# Editing a nanobody against a Eubacteriales protein

The target is a Eubacteriales protein annotated "prokaryotic membrane lipoprotein lipid attachment site profile", possibly one domain of it.

Target sequence: MSCPNCKCNKSKISNDEYEELKEYFKDEIQDYKIVDYIKDNGNHSSYVEVELEDYIVEIEDIDTDNLNLDKVIDALIRNSVK

Starting nanobody, numbered sequentially along the chain: QVQLVETGGGLVQAGGSLRLSCVASGGTENIFQMGWFRQAPGKERDFVAGISIRRGRTYYQDSVKGRFTISRDNAKNTVYLQMNSLKPEDTAVYYCKASLMFFGRGLQIELVWGRGTLVTVSS

Structure prediction before any mutation:
Amino acid sequence: MSCPNCKCNKSKISNDEYEELKEYFKDEIQDYKIVDYIKDNGNHSSYVEVELEDYIVEIEDIDTDNLNLDKVIDALIRNSVK
Amino acid sequence: QVQLVETGGGLVQAGGSLRLSCVASGGTENIFQMGWFRQAPGKERDFVAGISIRRGRTYYQDSVKGRFTISRDNAKNTVYLQMNSLKPEDTAVYYCKASLMFFGRGLQIELVWGRGTLVTVSS
Repeated sequence: MSCPNCKCNKSKISNDEYEELKEYFKDEIQDYKIVDYIKDNGNHSSYVEVELEDYIVEIEDIDTDNLNLDKVIDALIRNSVK
Repeated sequence: QVQLVETGGGLVQAGGSLRLSCVASGGTENIFQMGWFRQAPGKERDFVAGISIRRGRTYYQDSVKGRFTISRDNAKNTVYLQMNSLKPEDTAVYYCKASLMFFGRGLQIELVWGRGTLVTVSS
């Protein structure tokens, strides 16, 4: 996979860009919850459902142990910024 | 598809004021946050100020609080940075940034940057 000279740099975010997004989501997330379910193979799994004003976002690959807002925001940013 | 164009940079004496403008065009309906970053020679690009589009909340780096004001003109898709009490340490290329949110097969966030405008503050 080759990287166009500008896009790799633009897809990675600096600490300042991350903190700006984090402050935004602190204000915009209205609620979140853990949703447990059983897969077709019988294994137990979970995802986090995040409520924004106009949208519900599902986060699948997140560690739900001691889940807090900071972990939800971090996962939301990591899963959404390309 | 979103494009950002900064204007308003230039040379100004210490203690002076300058107003930067950033005009967004293209698919601007997906912009949820806009802001200003700056890069001084030999340094990394640093956050200056930001504004959320829906709620209009503003955020500032500590070093510019009380001197800089970010604002938005909803009708023009334009964000401004009013810079007062300028210091030589404010000298930098100032970049406009937009954060875009898309919903397709999940949430996607894209960051878009302008070309930058140079601000030089002389002593």

All structures and binding effects described here are computed predictions, not laboratory measurements.

1. The first mutant, G106N in the binder's CDR3, scores about level with the starting design. Neither glycine nor asparagine makes steady contact with the target, so the added amide appears to have no partner. The starting sequence remains the working design.

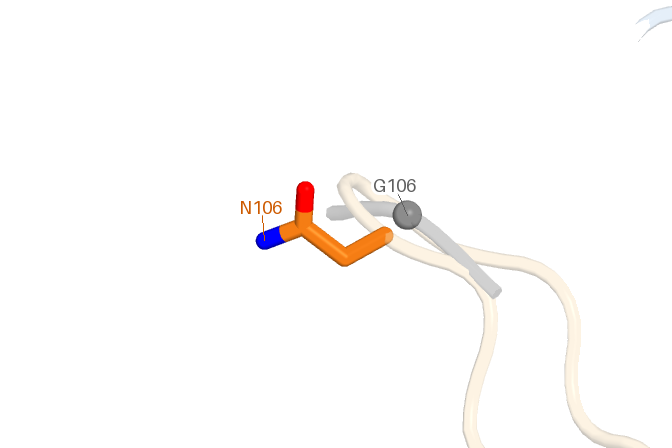
G106N, with no target residue near enough to draw; close-ups show the old side chain in gray, the new in orange and target residues in blue. The close-ups each come from a single predicted structure, whose polar contacts are dashed; the description keeps to bonds found in a majority of the models.

2. M101Y, also in CDR3, gives a poorer predicted binder. Met101 rests against the target's helical Phe25, and a rigid tyrosine ring may not fit where flexible methionine does. That remains a guess, because the mutant cannot be placed reliably on the target. Methionine stays.

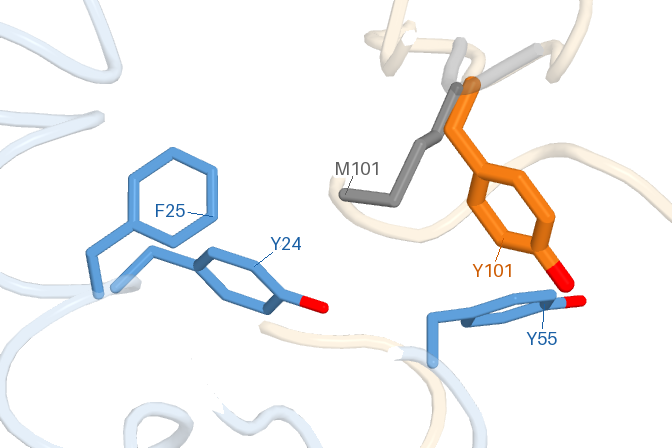
M101Y with target Tyr24, Phe25 and Tyr55.

3. F32L in CDR1 scores far above the working design and is carried forward. Phe32 lies against target Leu21 and Tyr24, whereas leucine only grazes Tyr24. Other binder residues shift: Met101 reaches Tyr24, Gln33 gains a hydrogen bond to Glu20, and Arg45 forms a salt bridge with Asp16. Binder Phe47 leaves Asp16, as does the like-charged Asp46. The smaller side chain probably lets the whole binder settle more favorably.

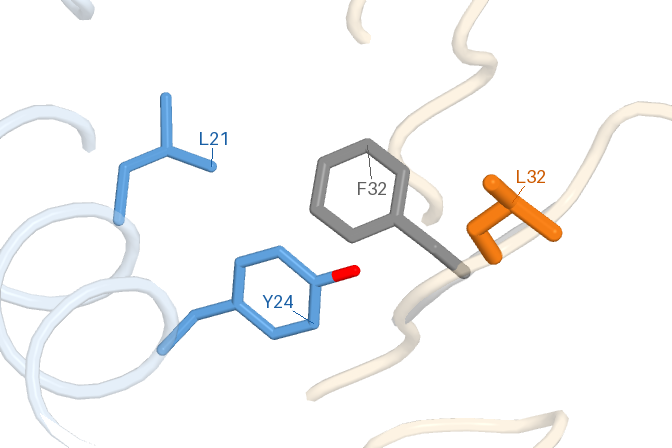
F32L with target Leu21 and Tyr24.

4. R54K in CDR2 and Q108L in CDR3 together make a better predicted binder, and both are kept. Lys54 preserves the salt bridge to target Asp54, though it packs less than arginine. Gln108 only brushes target Ser80, while leucine lies against Lys82, whose long hydrocarbon stem can suit a nonpolar neighbor. Their individual contributions are unknown.

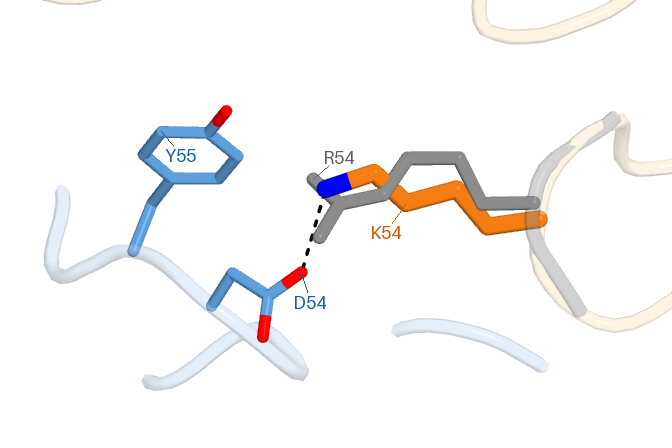
R54K with target Asp54 and Tyr55.

5. The mutant with Q33L in CDR1 and R55K in CDR2 scores above the working design and replaces it. Leu33 trades a hydrogen bond to target Glu20 for packing against it, and still touches Tyr24. Lys55 loses arginine's hydrogen bond to the target's Asp27 backbone but forms salt bridges with both Glu28 and Glu53, where arginine pairs only with Glu28. Binder Tyr59 also gains a hydrogen bond to Asp27. Either edit could account for the gain.

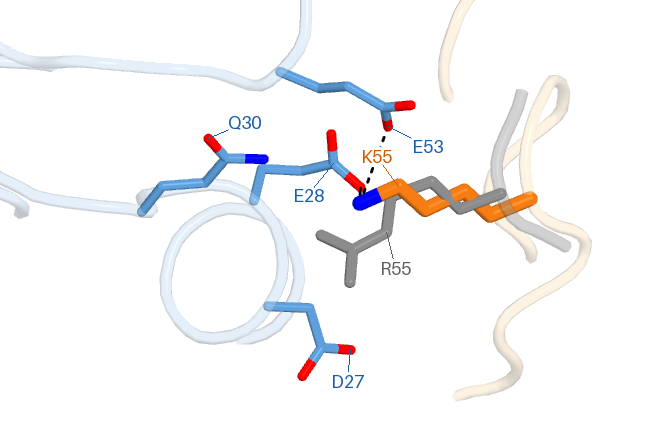
R55K with target Asp27, Glu28, Gln30 and Glu53.

6. Combining M34H in CDR1 with F103R in CDR3 yields a far poorer predicted binder, and neither is kept. Position 34 hardly reaches target Glu20 in either form. Phe103 covers the target's strand residues Leu52, Tyr55 and Val57; arginine retains only Tyr55 and adds a salt bridge to Asp54. Binder Met101 also loses Tyr24 and Phe25. The new charge pair seems a poor exchange for hydrophobic contact, although His34 may share the blame.

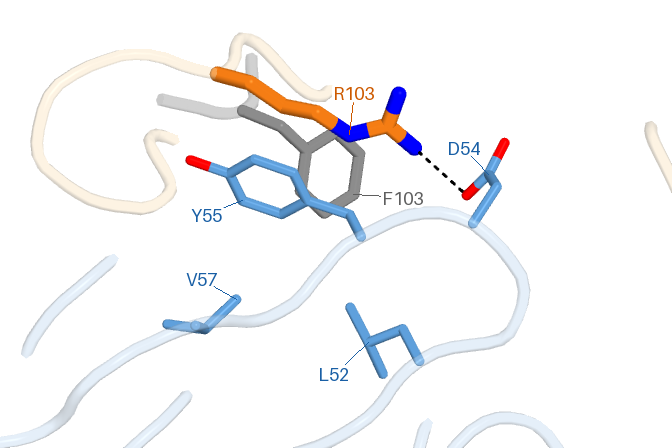
F103R with target Leu52, Asp54, Tyr55 and Val57.

7. R105E in CDR3 leaves predicted binding about unchanged and is not adopted. Arg105 makes a backbone-to-backbone hydrogen bond with target Glu58, while glutamate has no stable contact. The contacts do not explain why losing this bond and reversing the charge cost so little.

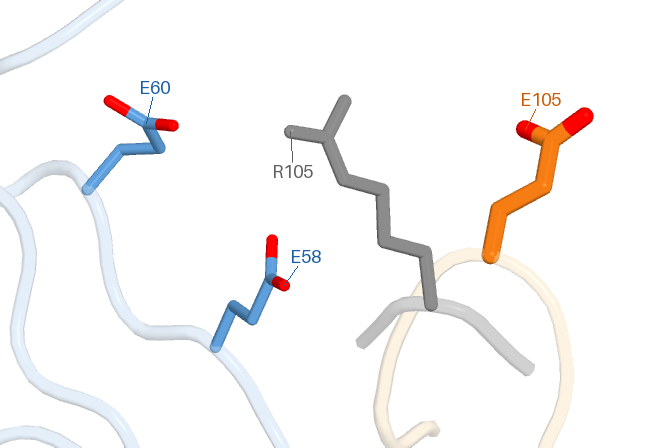
R105E with target Glu58 and Glu60.

8. L32F, which restores the original CDR1 residue, scores below the working design. The ring regains target Leu21 and presses on Tyr24, but binder Met101 loses Tyr24, and binder Phe103 loses Leu52 and Val57. Extra contact here apparently comes at the expense of CDR3, so leucine stays.

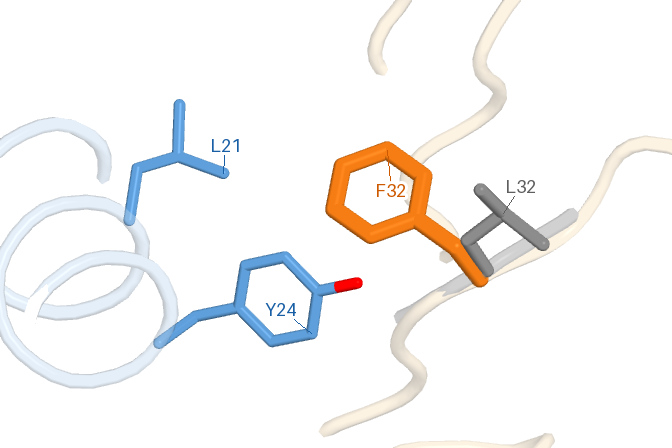
L32F with target Leu21 and Tyr24.

9. With L107D in CDR3, the mutant is a much poorer predicted binder and is dropped. Leu107 sits among target Phe25, Val57, Leu76 and Ser80, a largely nonpolar site between helices and a strand. Aspartate keeps the backbone hydrogen bond to Ser80 but packs only against Val57. A short, charged side chain probably both underfills the site and is costly to strip of water.

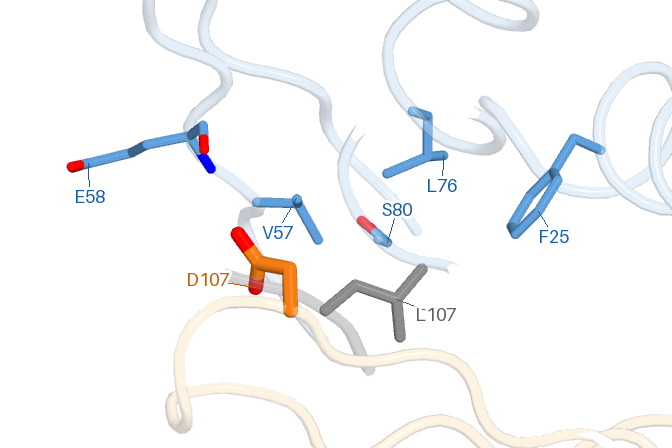
L107D with target Phe25, Val57, Glu58, Leu76 and Ser80.

10. G106K in CDR3 scores above the working design and takes its place. Glycine merely skims target Val57 and Glu58, whereas lysine reaches Glu60 in a target loop, packing against it and forming a salt bridge. Binder Phe103 loses Val57, evidently a tolerable cost. Length and positive charge may supply what asparagine lacked in the earlier background.

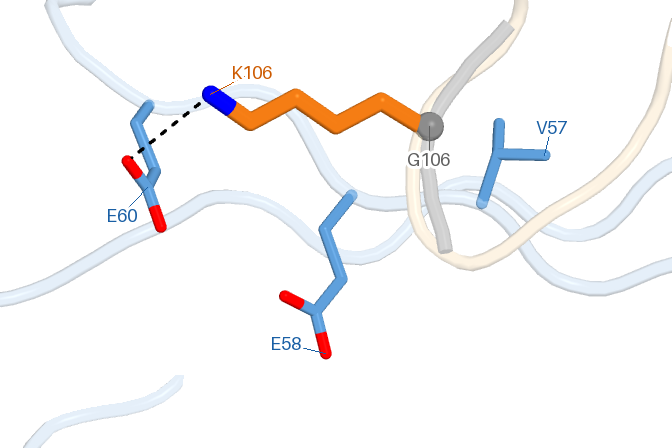
G106K with target Val57, Glu58 and Glu60.

11. K54R in CDR2 with L107P in CDR3 falls far below the working design, and both are discarded. Arg54 restores a salt bridge to target Asp54, which lysine now scarcely touches. Proline, like aspartate, holds Val57 and the Ser80 hydrogen bond but gives up packing on Phe25, Leu76 and Ser80. Binder Arg45 also loses Ser14 and Asp16. The underfilled site is the likelier cause, though the edits are not separated.

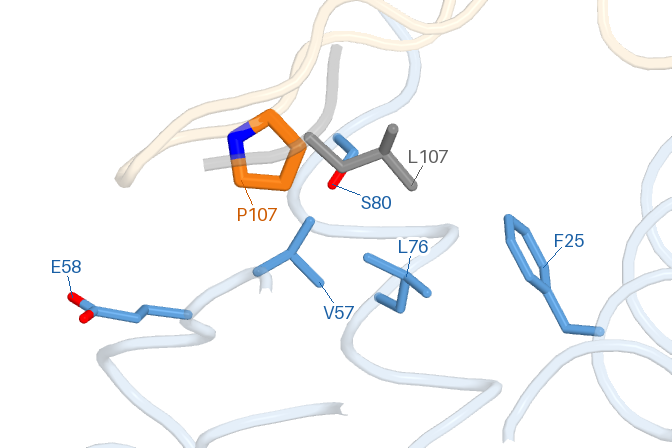
L107P with target Phe25, Val57, Glu58, Leu76 and Ser80.

12. G104Q in CDR3 produces a poorer predicted binder, so glycine stays. Both residues make only glancing contact with target Ile56 and Val57, which leaves the result unexplained locally. Farther off, binder Arg45 and Phe47 lose packing on Asp16 and Glu19, respectively. Glycine may permit a loop shape that glutamine disfavors.

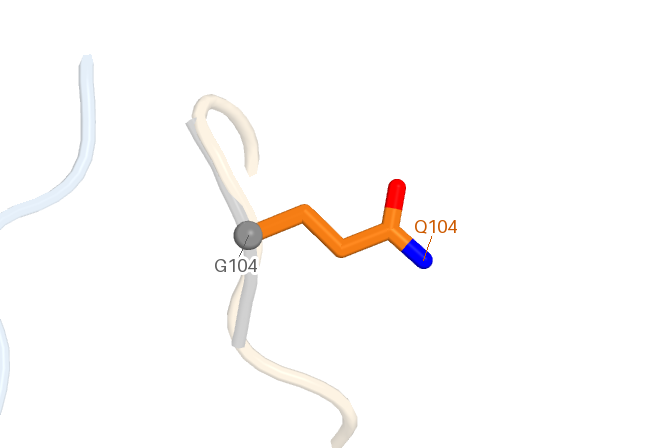
G104Q, with no target residue near enough to draw.

13. The CDR3 edit F103I scores far below the working design and is rejected. Phenylalanine spans target Leu52 and Tyr55, but isoleucine touches only Tyr55, and binder Arg45 loses Ser14 and Asp16. Because isoleucine is also nonpolar, the result suggests that this position needs the reach or flat face of the ring.

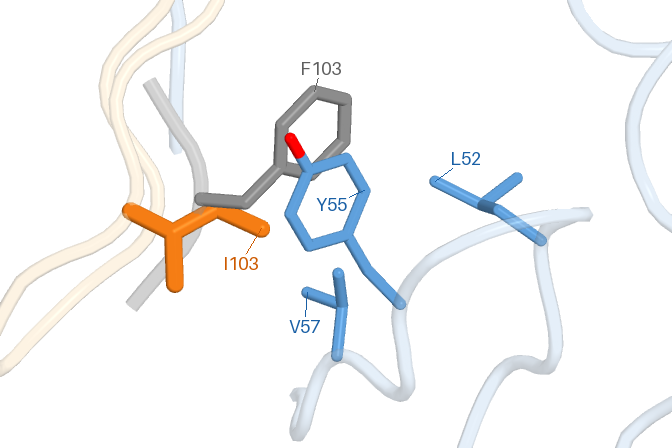
F103I with target Leu52, Tyr55 and Val57.

14. L32F, now in the background containing Lys106, gives a far poorer predicted binder and is not kept. In place of leucine's light touch on target Tyr24, the ring lies against Glu20 and Leu21. Binder Arg45 loses its hydrogen bond to Ser14 and its salt bridge to Asp16. Again, the larger residue seems to disturb how the rest of the binder sits.

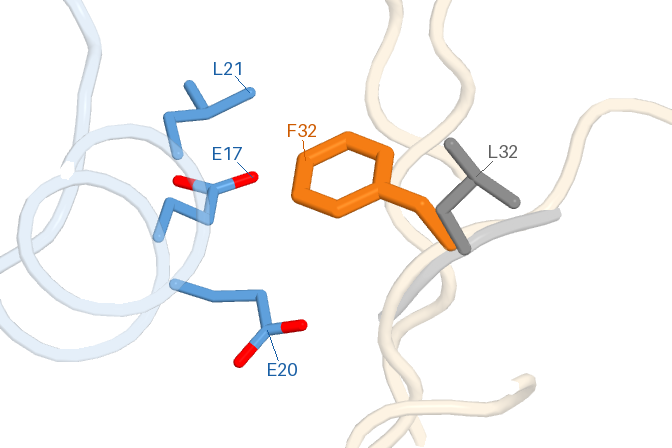
L32F, with the old binder overlaid on the new pose, beside target Glu17, Glu20 and Leu21.

15. Together, L33E in CDR1 and Y59H in CDR2 score below the working design, which stands. Glu33 retains target Tyr24 but puts a negative charge beside Glu20, where leucine packs. His59 keeps Glu23 and the hydrogen bond to Asp27, yet loses tyrosine's packing on Tyr24 and Asp27. Repulsion and reduced coverage of the target helix are both plausible causes.

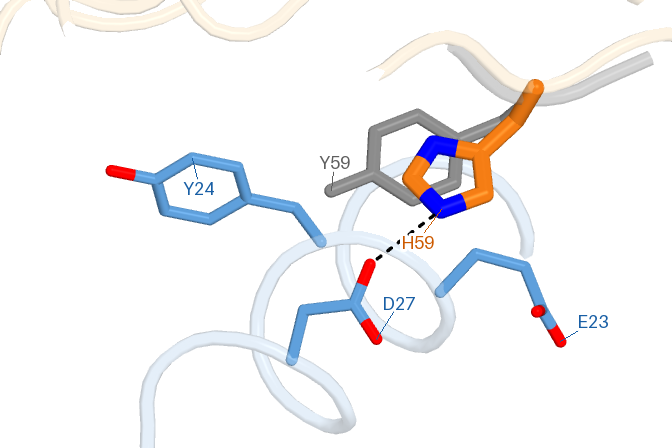
Y59H with target Glu23, Tyr24 and Asp27.

16. S52R in CDR2 plus L107I in CDR3 is a poorer predicted binder and is set aside. Arg52 keeps serine's contact with target Tyr24 and adds salt bridges to Asp27 and Glu28, but binder Tyr59 loses Glu23 and Tyr24. Ile107 retains Phe25, Leu76 and the Ser80 hydrogen bond, while losing packing on Val57 and Ser80. Crowding by arginine or isoleucine's different branching could outweigh the added charge pairs.

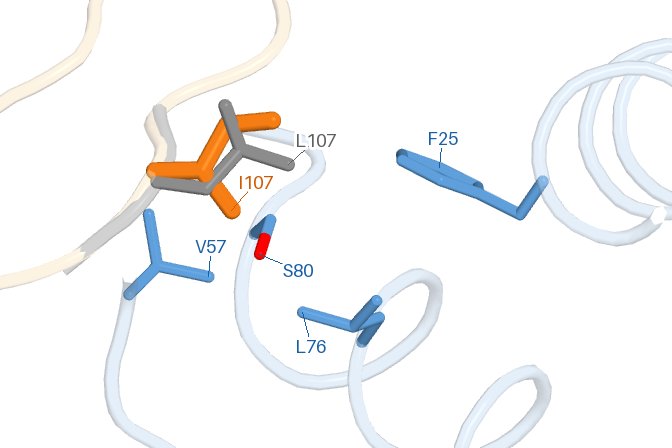
L107I with target Phe25, Val57, Leu76 and Ser80.

17. The mutant carrying Y59R in CDR2 and M101L in CDR3 scores below the working design, and neither edit is retained. Leu101 touches target Tyr24 and Phe25, just as methionine does. Arg59 keeps only Glu23, losing Tyr24 and both the packing and hydrogen bond to Asp27. This points toward the missing tyrosine, without clearing Leu101.

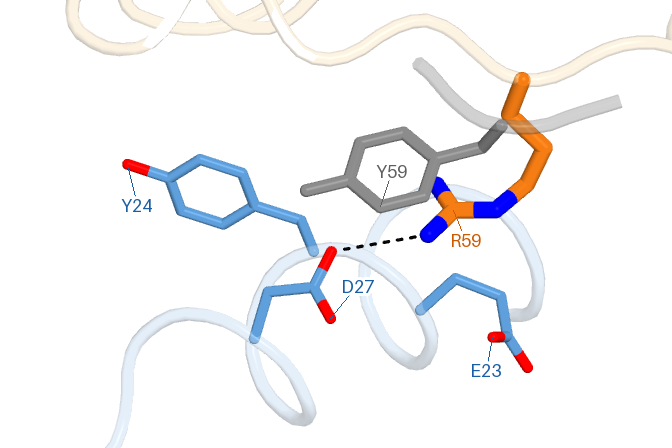
Y59R with target Glu23, Tyr24 and Asp27.

The best design overall is mutant 10, carrying F32L, Q33L, R54K, R55K, G106K and Q108L. It is a far better predicted binder than the start, and its interface is modelled with confidence.

Final sequence: QVQLVETGGGLVQAGGSLRLSCVASGGTENILLMGWFRQAPGKERDFVAGISIKKGRTYYQDSVKGRFTISRDNAKNTVYLQMNSLKPEDTAVYYCKASLMFFGRKLLIELVWGRGTLVTVSS

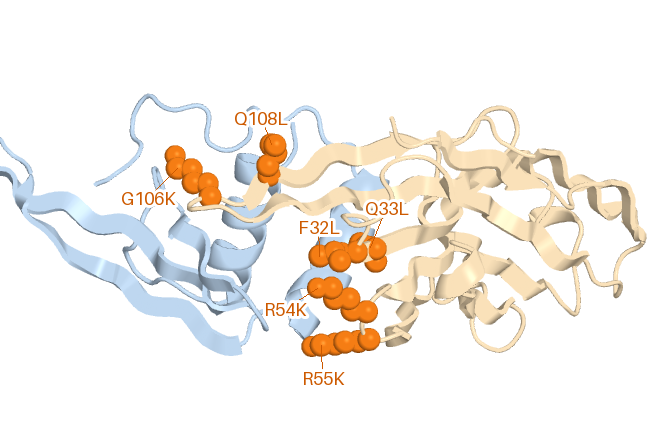
The final complex, with the target pale blue, the binder pale orange and side chains that differ from the start as orange spheres.

For this target, the predictions favor a hydrophobic center supplied by CDR3: leucine at binder position 107 among target Phe25, Val57 and Leu76, phenylalanine at 103 over Leu52 and Tyr55, and methionine at 101 against Tyr24 and Phe25. Binder Ile109 extends this contact and makes backbone hydrogen bonds to target Ser80 and Lys82. Along the helix bearing Tyr24, the favored binder has Leu33, Tyr59 and a lightly touching Leu32.

Around that center, the predictions favor positive side chains that reach the target's acids. Lys106 pairing with target Glu60 has the most direct support; the model also pairs binder Lys55 with Glu28 and Glu53, Lys97 with Glu20, and Arg45 with Asp16 and Glu17. They disfavor phenylalanine at binder position 32, tyrosine at 101, isoleucine at 103, glutamine at 104 and aspartate at 107. The paired edits further caution against placing an acid beside target Glu20 or giving up hydrophobic packing to gain a salt bridge.